Target: the C-terminal domain of SAGA complex subunit SGF29 from Saccharomyces cerevisiae.

Target sequence: PNAPILVGSEVAYKPRRGSADGEWIQCEVLKVVADGTRFEVRDPEPDELGNSGKVYKCNRKELLLIPPGFPTKNYPPGTKVLARYPETTTFYPAIVIGTKRDGTCRLRFDGEEEVDKETEVTRRLVLPSPTALAN

Starting minibinder sequence: NEERRRIRQRIIRFLLEMLRSLRRRINRLREQPDGEANNELLFYYRRLYHEARRMLREIRAQQ

In silico complex, binder last:
């Protein structure tokens, strides 16, 4: 969790008024300023006209690094995480059910009503929940 | 109180599935050559996508 966030890093960005457990958007870091305390990040989704996605100015607290490699630590079952909902750019709260041999996380996203429904998400796209990061 | 929470969670799941569906449609269109009809569909799907993201953000902020 202490890897530096650099230009080109992929991050989960918390929109200004979203809750900590709510919607986080995958973005790319465009600028790092103020000795690494301020950032500009771009939403990869173009606007309605196809123009560049919105750029947000933010600080480190509003970002979670999406690691570029394969994280080696597995989450225990029951861990609260923030994971990218399949085929979207939105990170959303989930609970880890287990981990497959290849590292793929078996998750239950918050609000899932179907009994025993699990969603598989690659480990790189499963991040520690911000509320669980206190230590 | 509990019924209200259950309804909100249902709406959230619907919005997430909507984002997933719109993402697929947008990606499919982007892989095709540009054209007037294609660009019009991209405009509408992108607008709906951003609307759905806005709605998801709003409903979560009420918690």

All structures are predicted, and the binding outcomes are computed from them rather than measured.

## Mutant 1

Q9K/R53Q/L56A/R60M leaves predicted affinity about the same, so the starting design remains the parent. In that design, binder Gln9 rests against target Gly111, Arg53 forms a salt bridge with target Asp43, Leu56 grazes the surface, and Arg60 contacts target Asp21, Gly22 and Tyr92. The mutant cannot be placed reliably, so contacts do not explain the result.

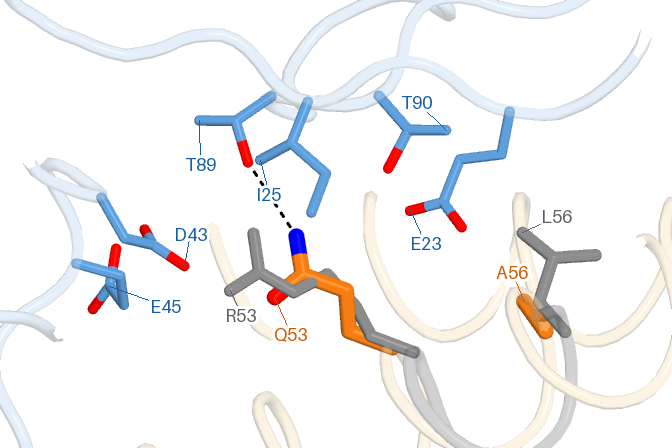
R53Q/L56A near target Glu23, Asp43 and Thr90, with old side chains in gray, new ones in orange and target residues in blue. In every panel, a dashed line is a polar contact in that particular model; the text follows the consensus of the predictions, so the two can differ.

## Mutant 2

With R13L/L19Q, predicted affinity increases greatly, and this mutant becomes the parent. On helix 1, Arg13 pairs with target Glu112 but lies near the like charge of target Lys117. Leu13 instead fits against target Tyr92, Gly111 and Glu112. Gln19 hydrogen-bonds to target Thr90, which Leu19 only brushes, and binder Leu16 also gains contact there. Less repulsion, nonpolar packing and the hydrogen bond may all contribute.

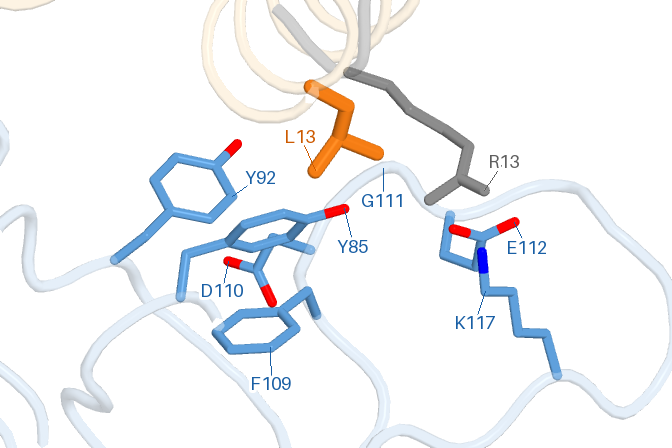
R13L with target Tyr92, Gly111, Glu112 and Lys117.

## Mutant 3

R5E/R60E is predicted to be severely damaging and is discarded. Binder Arg5 has no persistent contact, while Arg60, on helix 2, lies against target Glu23 and Tyr92 and hydrogen-bonds to the backbone of target Phe91. The mutant's placement is uncertain. Repulsion from the acidic target surface is plausible, but cannot be assigned to either charge reversal.

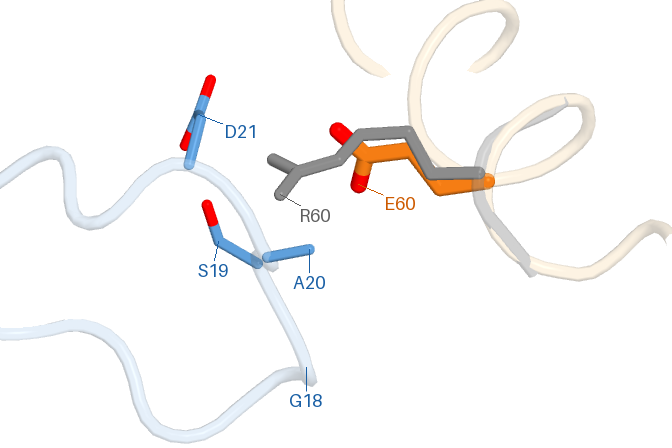
R60E near target Gly18 to Asp21, with the old binder laid onto the new pose.

## Mutant 4

A61E is predicted to be tolerated, and the parent stays. Near the end of helix 2, Ala61 scarcely reaches target Arg16, whereas Glu61 meets target Asp21. The added contact may be offset by bringing two negative charges together.

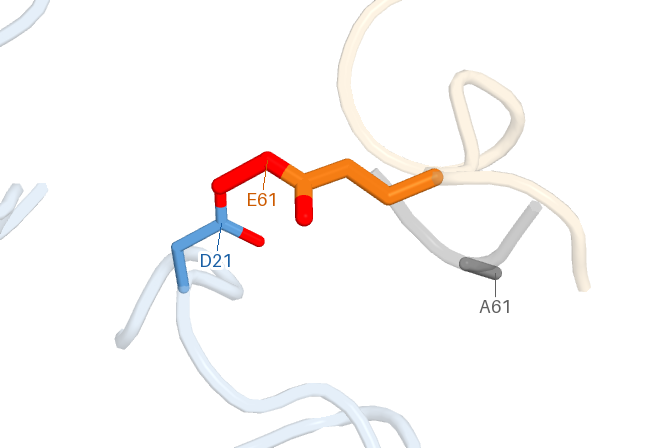
A61E beside target Asp21, with the old binder superimposed on the new pose.

## Mutant 5

R53N sharply decreases predicted affinity and is not kept. Arg53 on helix 2 forms a salt bridge with target Asp43, while Asn53 makes no lasting contact. The short, neutral amide probably lacks both the reach and the charge to engage this acidic patch, and new contacts elsewhere do not compensate.

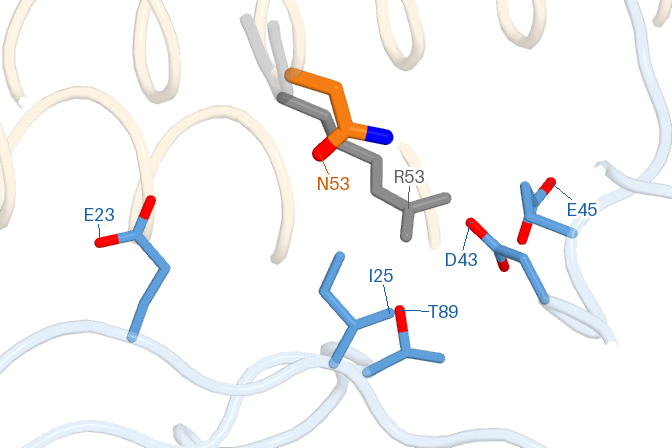
R53N with target Asp43, Glu45 and Thr89.

## Mutant 6

For E17S/R53Q, predicted affinity decreases greatly, and the parent is retained. Ser17 loses the hydrogen bond and most of the packing that Glu17 makes with target Tyr85. Gln53 only skims target Asp43, without the salt bridge, and binder Arg23 loses its contacts with target Glu87 and Thr88. Losses on both helices probably contribute.

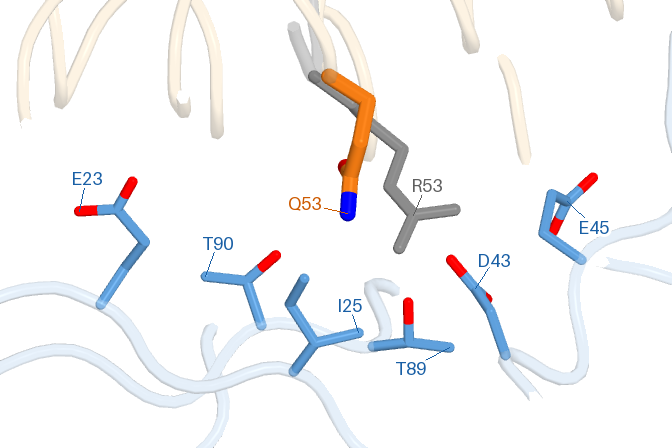
R53Q with target Ile25, Asp43 and Thr90.

## Mutant 7

R60M is predicted to be advantageous and is carried forward. Met60 preserves the packing against target Glu23 and Tyr92 but gives up the hydrogen bond to the backbone of target Phe91. Binder Arg53 gains contact with target Glu45, as does Leu56 with target Glu23. Packing therefore seems to matter more than positive charge at position 60.

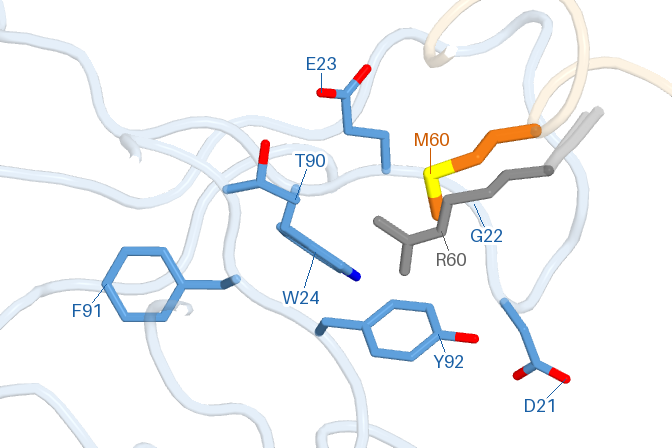
R60M with target Glu23, Phe91 and Tyr92.

## Mutant 8

R53Q alone slightly decreases predicted affinity and is set aside. Gln53 trades the salt bridge to target Asp43 and contact with target Glu45 for a hydrogen bond to target Thr89, while helix 1 contacts rearrange. Glutamine's extra length may explain why it costs less than asparagine, although the parents differ. The mild effect also hints that E17S contributes to the loss in mutant 6.

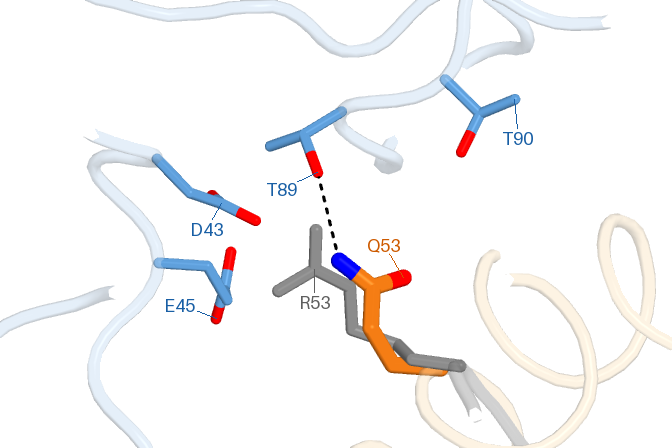
R53Q with target Asp43, Glu45 and Thr89.

## Mutant 9

H50L/R53M/L56A/Q62M has little net effect on predicted affinity, so the parent stands. Leu50 lies against target Asp47 and Glu48, where His50 only grazes the latter. Met53 keeps contact with target Glu45 but loses the salt bridge, Ala56 loses leucine's contacts with target Glu23 and Thr90, and position 62 stays unengaged. Better packing at position 50 may balance the losses.

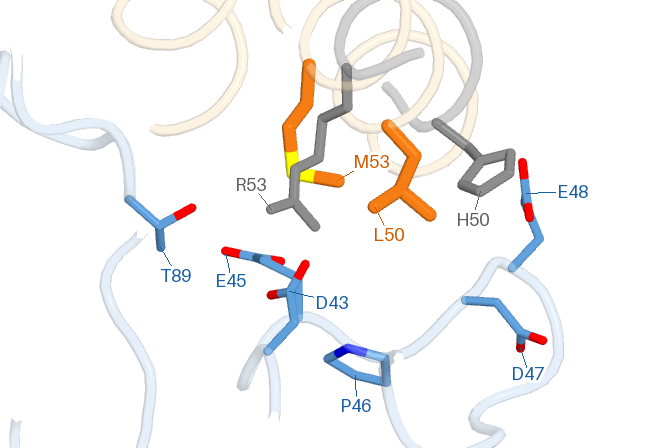
H50L/R53M with target Asp43, Glu45, Asp47 and Glu48.

## Mutant 10

M60Y is predicted to be tolerated but is not adopted. Tyr60 retains methionine's contact with target Glu23 and exchanges target Tyr92 for Gly22. Either large, uncharged side chain appears able to cover this surface.

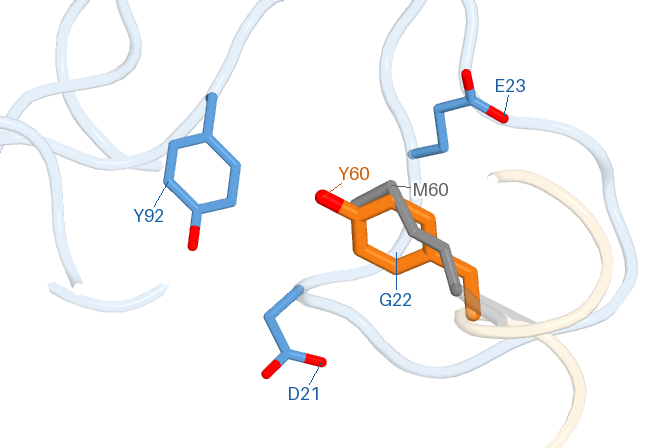
M60Y with target Gly22, Glu23 and Tyr92.

## Mutant 11

E2R/R24E/F43I/H50L increases predicted affinity and gives the new parent. Leu50 again settles against target Asp47 and Glu48, while position 2 remains unengaged. Glu24 loses arginine's salt bridge to target Glu87, and Ile43 loses phenylalanine's contacts with target Glu48 and Leu49. Elsewhere, binder Arg8 and Ile12 engage target Glu23, and Leu16 reaches target Thr88. The gains apparently outweigh the losses, but no single mutation can be credited.

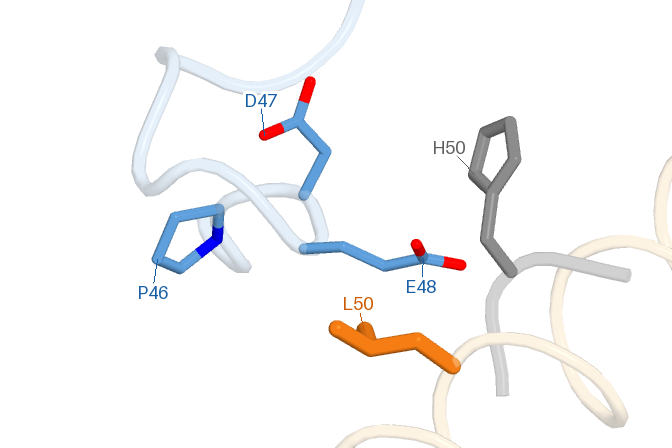
H50L with target Pro46, Asp47 and Glu48.

## Mutant 12

L13F/Q19M/G35S/L56A is predicted to be highly damaging and is dropped. Phe13 leaves target Tyr92 and reaches target Tyr85, Phe109 and Glu112, while Ala56 loses leucine's contact with target Thr90. Met19 still meets target Thr88, and loop position 35 has no stable contact. The binder shifts, undoing the Arg8, Ile12 and Leu16 gains of mutant 11. The bulky ring may cause this movement, though its effect is not isolated.

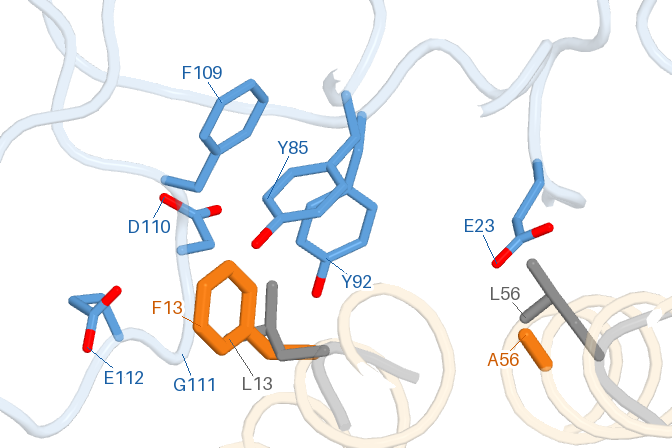
L13F/L56A with target Glu23, Tyr85, Tyr92 and Phe109.

## Mutant 13

After L13I, predicted affinity is essentially unchanged, and the parent keeps leucine. Both side chains sit against target Tyr92 and Gly111, suggesting that a medium-sized aliphatic residue suits this site with either branching pattern.

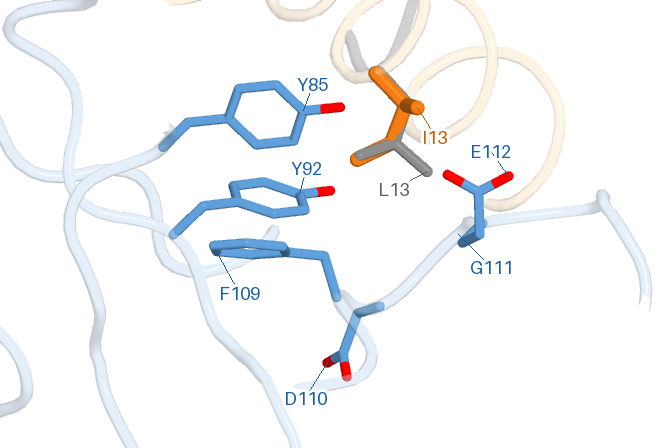
L13I with target Tyr92 and Gly111.

## Mutant 14

R57L increases predicted affinity and is kept. Leu57 maintains contact with target Ile25 but gives up arginine's salt bridge to target Asp43 and hydrogen bond to target Thr89. Binder Arg53 now bonds to that threonine, and Leu50 gains contact with target Glu45. Leucine plausibly suits the nonpolar isoleucine, while a single arginine suffices for the polar partners nearby.

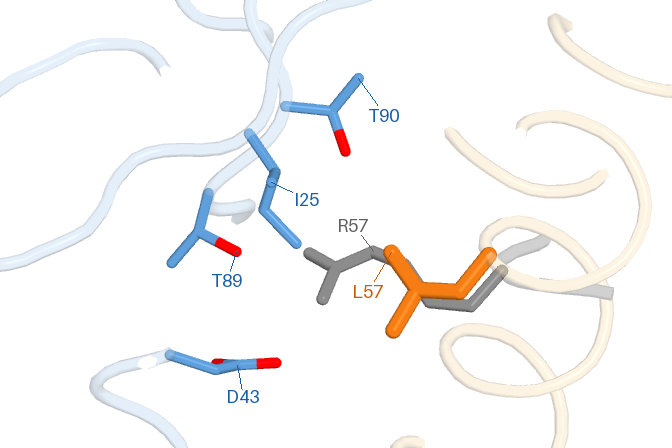
R57L with target Ile25, Asp43 and Thr89.

## Best design and target preferences

Mutant 14 is the best design overall. It carries E2R/R13L/L19Q/R24E/F43I/H50L/R57L/R60M, with a confidently modelled interface and far higher predicted affinity than the start.

Final sequence: NRERRRIRQRIILFLLEMQRSLRERINRLREQPDGEANNELLIYYRRLYLEARRMLLEIMAQQ

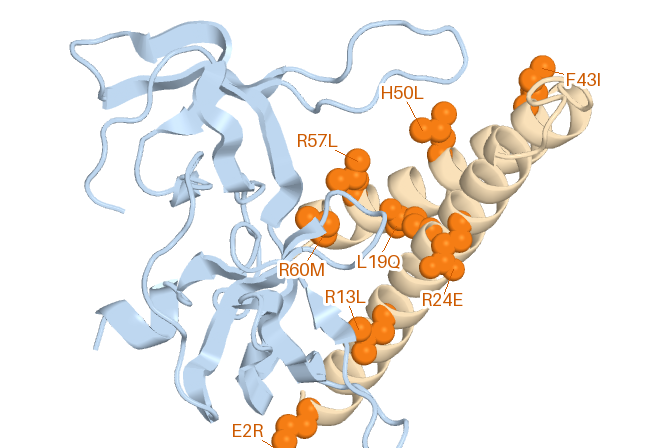
The final complex, with the target in pale blue, the binder in pale orange and side chains that differ from the start as orange spheres.

The predictions favor nonpolar packing supported by selected charge pairs. On helix 1, binder Ile12, Leu13 and Leu16 cover target Tyr92, with leucine or isoleucine suitable at position 13. Around them, Glu17 hydrogen-bonds to target Tyr85, Gln19 meets target Thr88, and binder Arg8, Arg10 and Arg23 pair with target Glu23, Glu113 and Glu45, respectively.

On helix 2, they favor arginine at position 53 for target Asp43, leucine at 57 for target Ile25, and methionine or tyrosine at 60 beside target Glu23. Leucine at 50 fits the target's Glu45 to Glu48 loop, although it is tested only in combination.

The clearest change to avoid is asparagine at binder position 53. Combined mutations also argue, less certainly, against phenylalanine at 13, serine at 17, and glutamates at 5 and 60. Although the target surface is acidic, positive charge is not favored everywhere: at 57 and 60, nonpolar side chains give higher predicted affinity than arginine.